Interviewer: The target is a lactococcin 972 family bacteriocin from Bacillales: MKKLFISALIAVSALSGLATNAFAFEKAHDSVTEGKTFSSSWQLADQSVGVWEMKYGFNTAWINEDYTHTYHNSLSSTAVVRNDNGTYDNQAGSQKWAKIEVTHNGTKIFYKIKF

The starting binder is a nanobody: EVQLLESGGGLVQAGDSLRLSCAASGRTDGNYLVGWFRQAPGKEREFVAAIDLIDGNPYYADSVKGRFTISRDNAKNTVYLQMNSLKPEDTAIYYCAARDRYNSRGVDYSPEDAYWGQGTQVTVSS

This is the structural model for those sequences.
Amino acid sequence: MKKLFISALIAVSALSGLATNAFAFEKAHDSVTEGKTFSSSWQLADQSVGVWEMKYGFNTAWINEDYTHTYHNSLSSTAVVRNDNGTYDNQAGSQKWAKIEVTHNGTKIFYKIKF
Amino acid sequence: EVQLLESGGGLVQAGDSLRLSCAASGRTDGNYLVGWFRQAPGKEREFVAAIDLIDGNPYYADSVKGRFTISRDNAKNTVYLQMNSLKPEDTAIYYCAARDRYNSRGVDYSPEDAYWGQGTQVTVSS
Repeated sequence: MKKLFISALIAVSALSGLATNAFAFEKAHDSVTEGKTFSSSWQLADQSVGVWEMKYGFNTAWINEDYTHTYHNSLSSTAVVRNDNGTYDNQAGSQKWAKIEVTHNGTKIFYKIKF
Repeated sequence: EVQLLESGGGLVQAGDSLRLSCAASGRTDGNYLVGWFRQAPGKEREFVAAIDLIDGNPYYADSVKGRFTISRDNAKNTVYLQMNSLKPEDTAIYYCAARDRYNSRGVDYSPEDAYWGQGTQVTVSS
């Protein structure tokens, strides 16, 4: 029946979309939940020991910047920052740091690792 | 592997102008923030000015706003610092520095990802 065939095709498309969008692990932090403001520099870290690592924070050494740096021992990883200017990312292969550093804007900044 | 070479330093009198140059060579295809730091004797190195090589936006420390202008010449891979109305307190070694900013290659994890020049002395006498 044509209706059942269409339903199966939609399910395959949904699984393909899930595989491409939800394939990567992701973990996020935000500055408000971490109790951070942007009056002075700070860095926080998160990891699964021996597997992946992220460092994120606020840098004032050159200009005011929001940043995320990520590492994975066997997969590529994506570092993400979202601030009031937009959402920015960068990717690196396994055993390399992916870094994204952007001009600071806003009071609630989001930091994410994906792999 | 960016190499940076500063030039244009010297001895001048208060109120004079100088222009510093920072010529970049090697790998210059990154998305760089390029700028100047200075260090006076017995003091920590401090930020002076920077320019984003993608959008051309300049940034200045408060102590130099209105007196210093940073600019670039993409054809020569050179960044300039025009220093006007120089004061004795501007006396320092001026260092050019470059930092890959948006499109980190993830080649190396280091909190000191910046490339540094050797420095050029600026001395302002009263």

All structures and binding effects discussed here are computed, not measured.

The first round is p.Ser110Asp in CDR3, numbering sequentially along each chain. What happens?

Designer: Computed binding stays about level, so the starting design remains the incumbent, the best so far. Binder Ser110 has no stable contact with the target. The aspartate variant cannot be placed reliably, so the contacts do not explain the result.

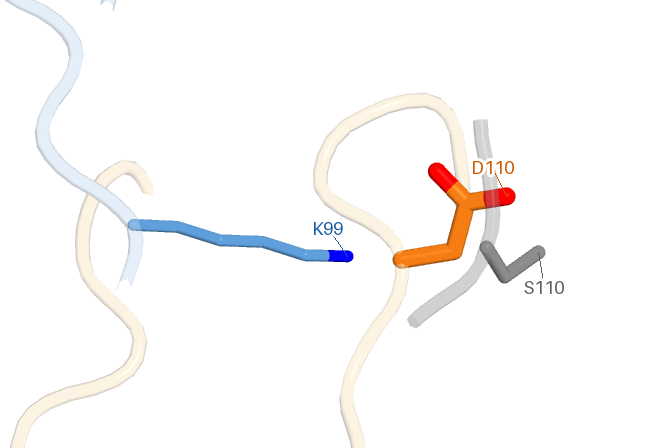
The p.Ser110Asp site, with the old side chain in gray, the new one in orange and target Lys99 in blue. The close-ups each come from a single predicted structure, whose polar contacts are dashed; some don't hold up in repeat predictions, and the text doesn't count them.

Interviewer: What about p.Arg101Ile, also in CDR3?

Designer: It is predicted to weaken binding and is dropped. Binder Arg101 forms a salt bridge with target Glu65 and a hydrogen bond to target Thr103. An isoleucine side chain can make neither, which may account for the loss, though the variant's binding geometry is uncertain.

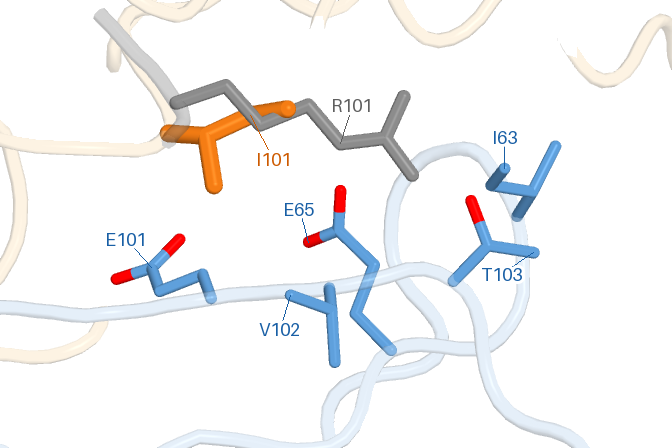
The p.Arg101Ile site with target Glu65, Glu101 and Thr103.

Interviewer: And p.Asn103Gln, further along that loop?

Designer: The predicted effect is neutral, and the incumbent stays. Binder Asn103 only grazes target Asn90. With glutamine, a similar amide one carbon longer, the binder shifts and brushes target Tyr88 and Ile100 through Thr103 without gaining a firm hold there.

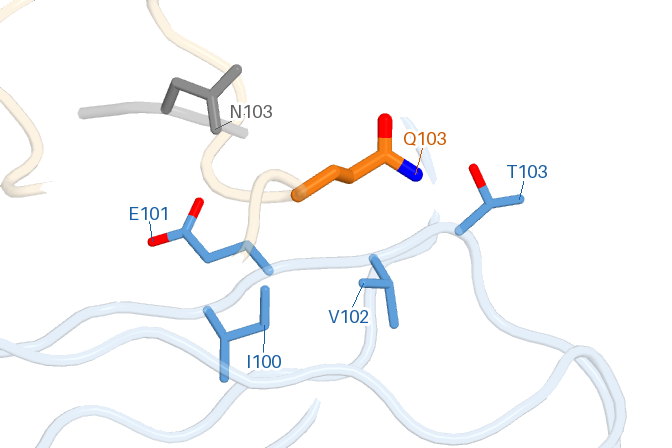
An overlay for p.Asn103Gln with target Ile100 through Thr103.

Interviewer: What does p.Asp108Ile do in CDR3?

Designer: Expected affinity is about the same, so it is not kept. Binder Asp108 has no consistent partner, and isoleucine makes only glancing contact with target Gln43 and Asn59, probably burying too little surface to matter.

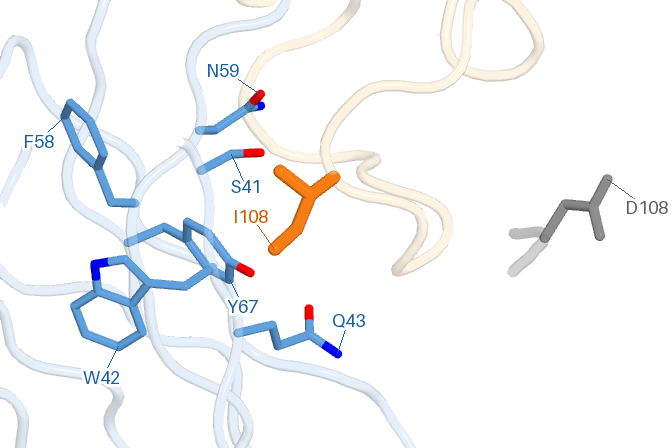
An overlay for p.Asp108Ile with target Gln43, Asn59 and Tyr67.

Interviewer: Moving to CDR2, how does p.Ala50Leu fare?

Designer: Computed binding goes down, so alanine stays. Binder Ala50 lies against target Trp62, as do binder Leu33, Ala97, Arg99 and the framework residues Phe37 and Phe47. The leucine variant has no dependable pose, but I infer that a larger side chain crowds the space the tryptophan occupies.

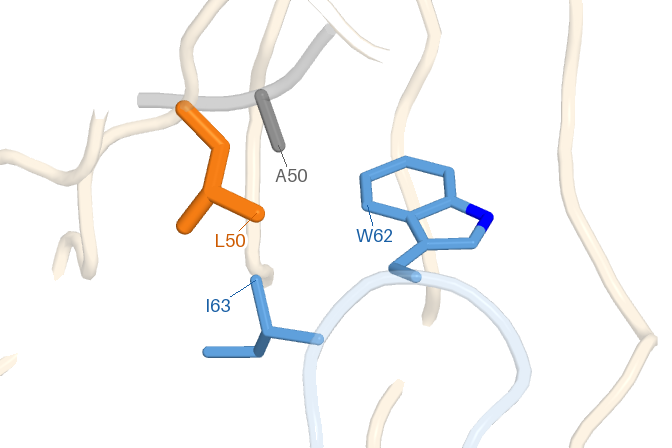
The p.Ala50Leu site with target Trp62 and Ile63.

Interviewer: In CDR1, what comes of p.Leu33Lys?

Designer: The predicted effect is negative, and it is discarded. Binder Leu33 rests against Trp62 and Ile63, hydrophobic residues in a target loop. How the variant sits is unclear, but a charge in that nonpolar setting would probably lose its surrounding water with little compensation.

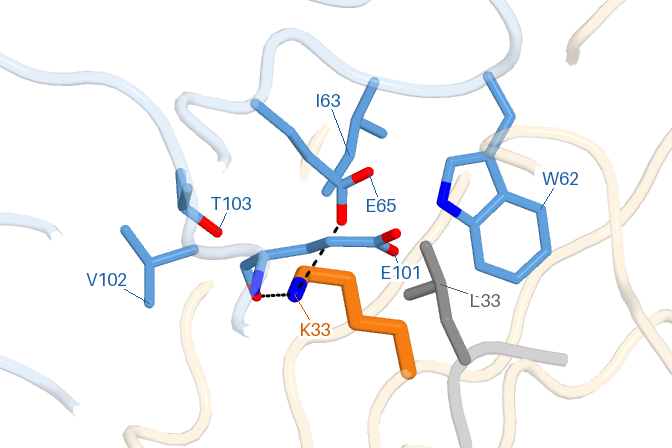
The p.Leu33Lys site with target Trp62, Ile63 and Glu65.

Interviewer: Back in CDR3, what about p.Arg101Gly?

Designer: It is expected to reduce affinity, so arginine stays. Glycine removes the side chain that reaches target Glu65 and Thr103, and it can also loosen the loop. With no trustworthy structure for the variant, I cannot separate those explanations.

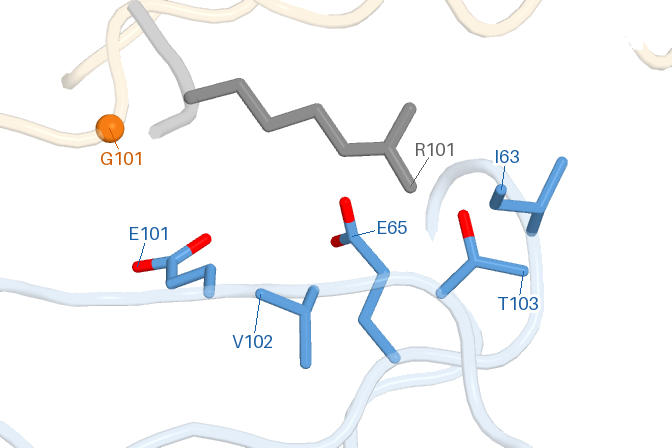
The p.Arg101Gly site with target Glu65, Glu101 and Thr103.

Interviewer: How does p.Leu33Ala compare with the incumbent?

Designer: Computed binding is essentially unchanged, and leucine is retained. Alanine still contacts target Trp62 and Ile63. Binder Tyr32 gains packing against target Ile63 and Glu65, and binder Asp52 gains a hydrogen bond to target Thr103, while binder Arg101 loses its salt bridge to Glu65. These changes may offset one another. Position 33 seems to tolerate a smaller nonpolar residue better than a charged one.

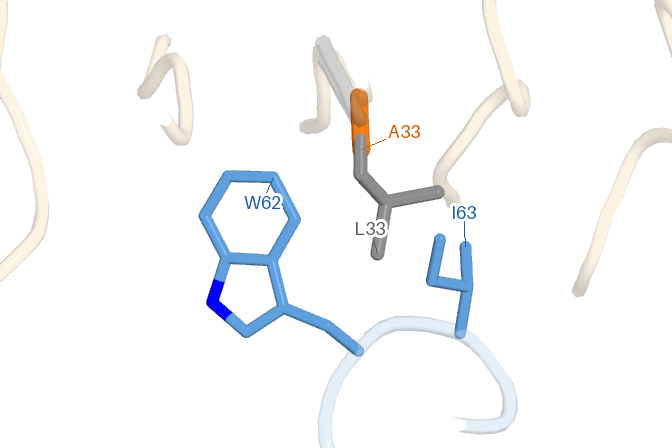
An overlay for p.Leu33Ala with target Trp62 and Ile63.

Interviewer: What happens with an aromatic ring in CDR3, p.Asn103Tyr?

Designer: No real change in binding is predicted, and the incumbent holds. The pose moves, exchanging asparagine's faint contact with target Asn90 for faint tyrosine contacts with target Asp89 and Ile100. Binder Asp108 also settles against target Lys96, with no evident net benefit.

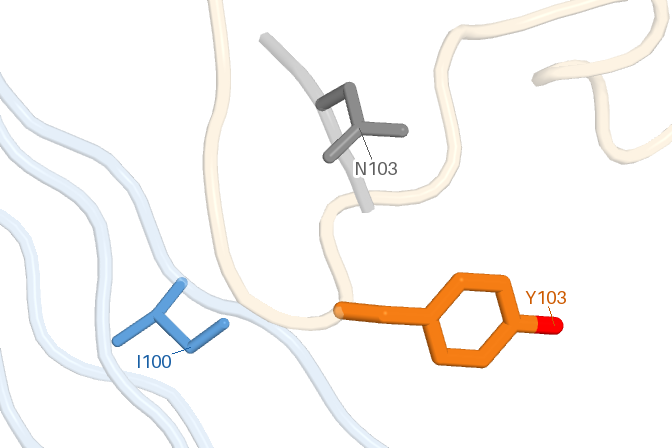
An overlay for p.Asn103Tyr with target Ile100.

Interviewer: And next door, p.Ser104Thr?

Designer: The predicted effect is neutral, so serine stays. Binder Ser104 skims target Asn90 and Lys99, whereas threonine skims only Asn90. Elsewhere, target Lys99 gains a backbone hydrogen bond from binder Tyr109 and packing from binder Pro111. Added contacts do not always raise computed binding.

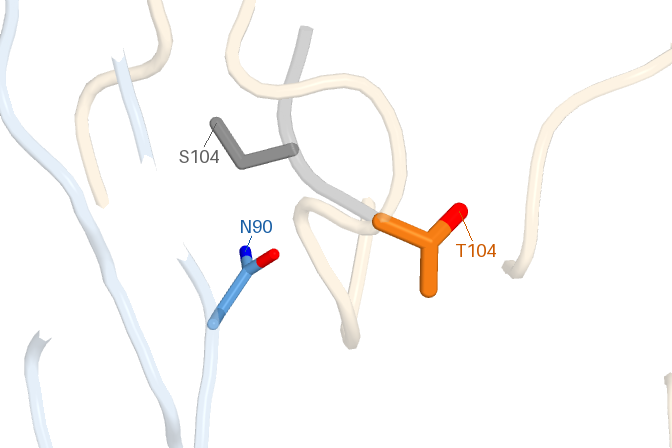
An overlay for p.Ser104Thr with target Asn90.

Interviewer: What does p.Ala50Ile do in CDR2?

Designer: This substitution is predicted to weaken binding and is set aside. Alanine fits against target Trp62, while the isoleucine variant finds no convincing placement. Both leucine and isoleucine are hydrophobic, so their size is the likelier problem.

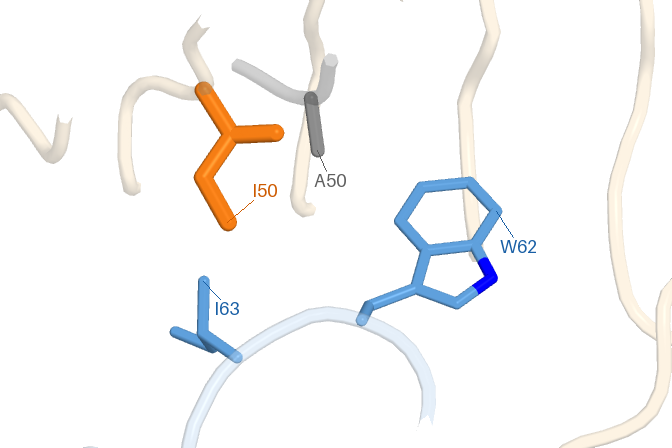
The p.Ala50Ile site with target Trp62 and Ile63.

Interviewer: How about histidine in CDR3, p.Arg101His?

Designer: Computed binding goes down, and the incumbent stands. Histidine can form hydrogen bonds, but it is shorter than arginine and mostly uncharged at neutral pH. It probably cannot reproduce the contacts with target Glu65 and Thr103, although its position is unresolved.

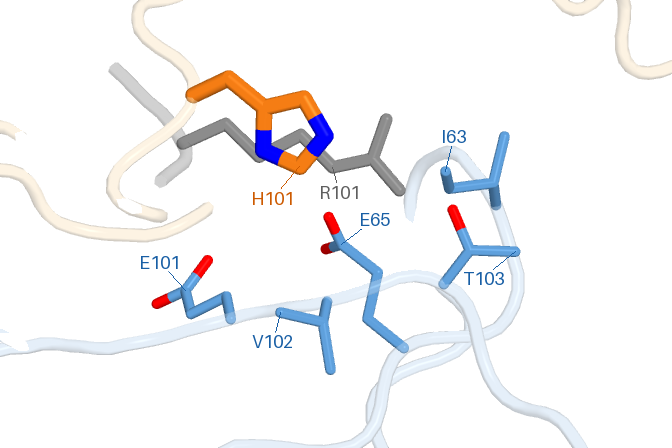
The p.Arg101His site with target Glu65, Glu101 and Thr103.

Interviewer: What is the result of p.Gly35Arg in CDR1?

Designer: It is expected to reduce affinity and is not adopted. Binder Gly35 is just within reach of target Trp62. The variant gives no reliable arrangement, but a long, charged side chain could plausibly obstruct the pocket around that tryptophan.

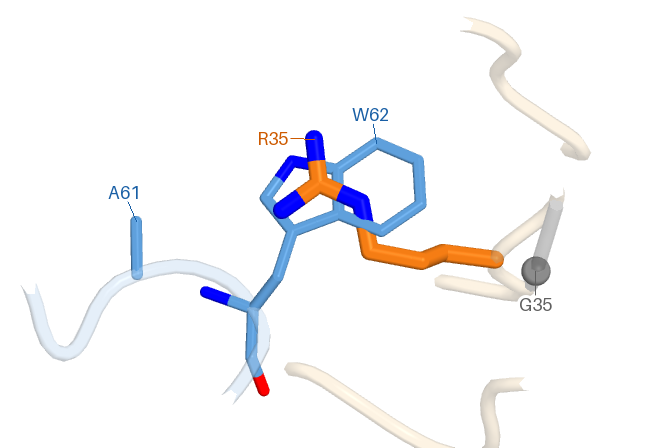
An overlay for p.Gly35Arg with target Ala61 and Trp62.

Interviewer: And p.Asn103Ser in CDR3?

Designer: Computed binding goes up, making this the new incumbent. Where asparagine only grazed target Asn90, binder Ser103 makes a backbone hydrogen bond to it. It also lies against target Lys99 and pairs with it backbone to backbone. Binder Asp100 gains a backbone hydrogen bond to that lysine, while binder Arg101 pairs with the backbone of target Glu101 and meets target Val102.

Since glutamine and tyrosine bring no gain, I infer that a small side chain lets CDR3 approach the target strand closely enough for their backbones to bond.

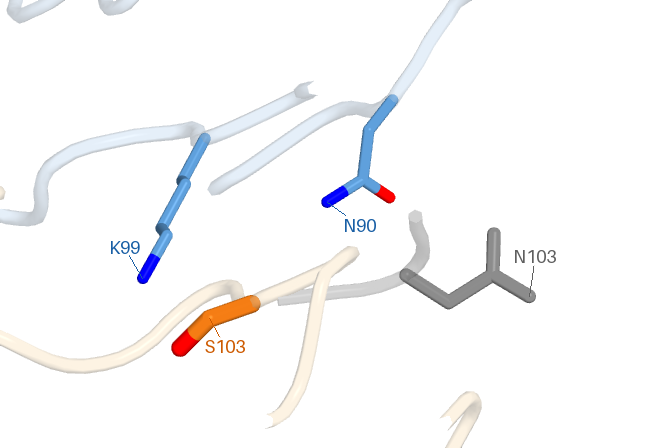
An overlay for p.Asn103Ser with target Asn90 and Lys99.

Interviewer: With Ser103 carried forward, what does p.Tyr32Arg do in CDR1?

Designer: The predicted effect is negative, so tyrosine stays. Neither residue has a lasting target contact, but the binder shifts. It loses the hydrogen bond from its Asp100 to target Lys99, the backbone pairing of its Arg101 with target Glu101, and the packing of its Tyr102 against target Asn90. The harm appears indirect, and the contacts do not show why the shift occurs.

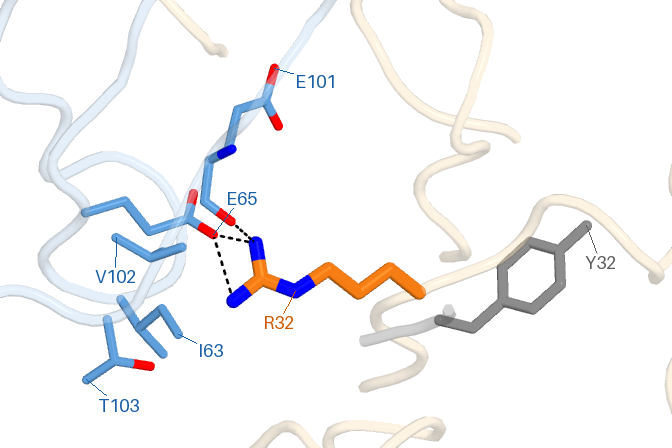
The p.Tyr32Arg site with target Ile63, Glu65 and Glu101.

Interviewer: What about p.Gly106Asp in CDR3?

Designer: It is predicted to strengthen binding greatly and joins Ser103 in the incumbent. Binder Gly106 makes only light contact with target Lys96 and Trp97, whereas aspartate forms a salt bridge with Lys96. Giving that loop lysine an oppositely charged partner is the likely source of the gain.

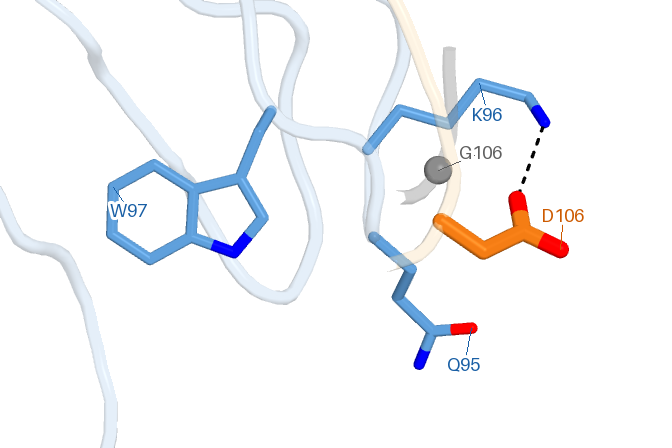
The p.Gly106Asp site with target Gln95, Lys96 and Trp97.

Interviewer: On that incumbent, how does p.Arg99Ile in CDR3 fare?

Designer: Computed binding goes down sharply, and the substitution is rejected. Binder Arg99 lies against target Trp62 and forms salt bridges with target Glu65 and Glu101. Isoleucine would remove a possible repulsion from nearby target Lys99, but it cannot pair with the glutamates. That loss probably dominates, though the variant's pose is uncertain.

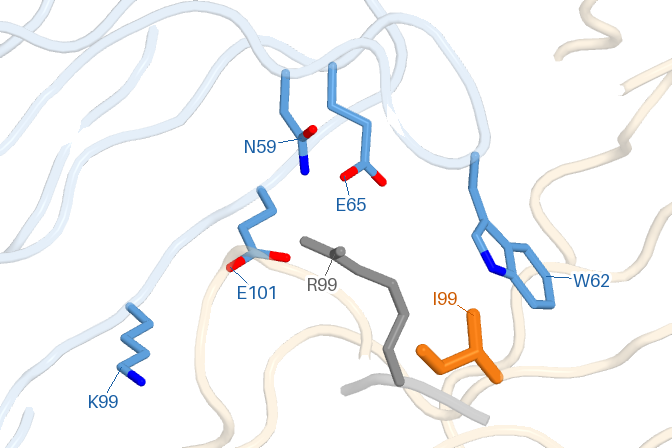
The p.Arg99Ile site with target Trp62, Glu65, Lys99 and Glu101.

Interviewer: Which design is best overall?

Designer: It is p.Asn103Ser/p.Gly106Asp, predicted to bind far more strongly than the start, with moderate confidence in the modelled interface. Its sequence is: EVQLLESGGGLVQAGDSLRLSCAASGRTDGNYLVGWFRQAPGKEREFVAAIDLIDGNPYYADSVKGRFTISRDNAKNTVYLQMNSLKPEDTAIYYCAARDRYSSRDVDYSPEDAYWGQGTQVTVSS

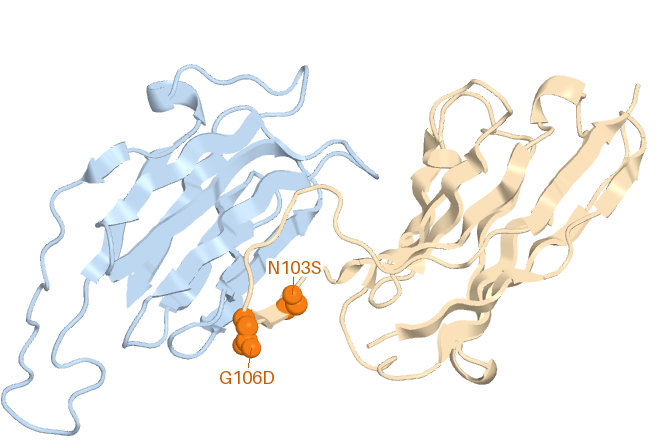
The whole final complex, with the target in pale blue, the binder in pale orange and the p.Asn103Ser/p.Gly106Asp side chains as orange spheres.

Interviewer: What does this target want from a binder?

Designer: The predictions favor a largely nonpolar pocket for target Trp62 and Ile63, built from binder Leu33, Phe37, Phe47, Ala50, Tyr59 and Ala97. They favor keeping binder positions 35 and 50 small and position 33 nonpolar, where alanine also serves.

In CDR3, they favor complementary charges: Arg99 for target Glu65 and Glu101, Arg101 for target Glu65, and Asp106 for target Lys96. Arg101 probably offers more than its salt bridge, since p.Leu33Ala loses that bridge at no net predicted cost. A small serine at binder position 103 appears to support backbone pairing along the target strand. In the final model, binder Tyr102 also rests against target Asn90 and Ile100, binder Tyr109 meets target His69, Trp97 and Lys99, and binder Asp108 pairs with target Lys55, though no round isolates these contacts.

The predictions argue against adding bulk or charge to the tryptophan pocket, replacing binder Arg99 or Arg101, or putting arginine at binder position 32, which seems to disturb CDR3 without steadily touching the target itself.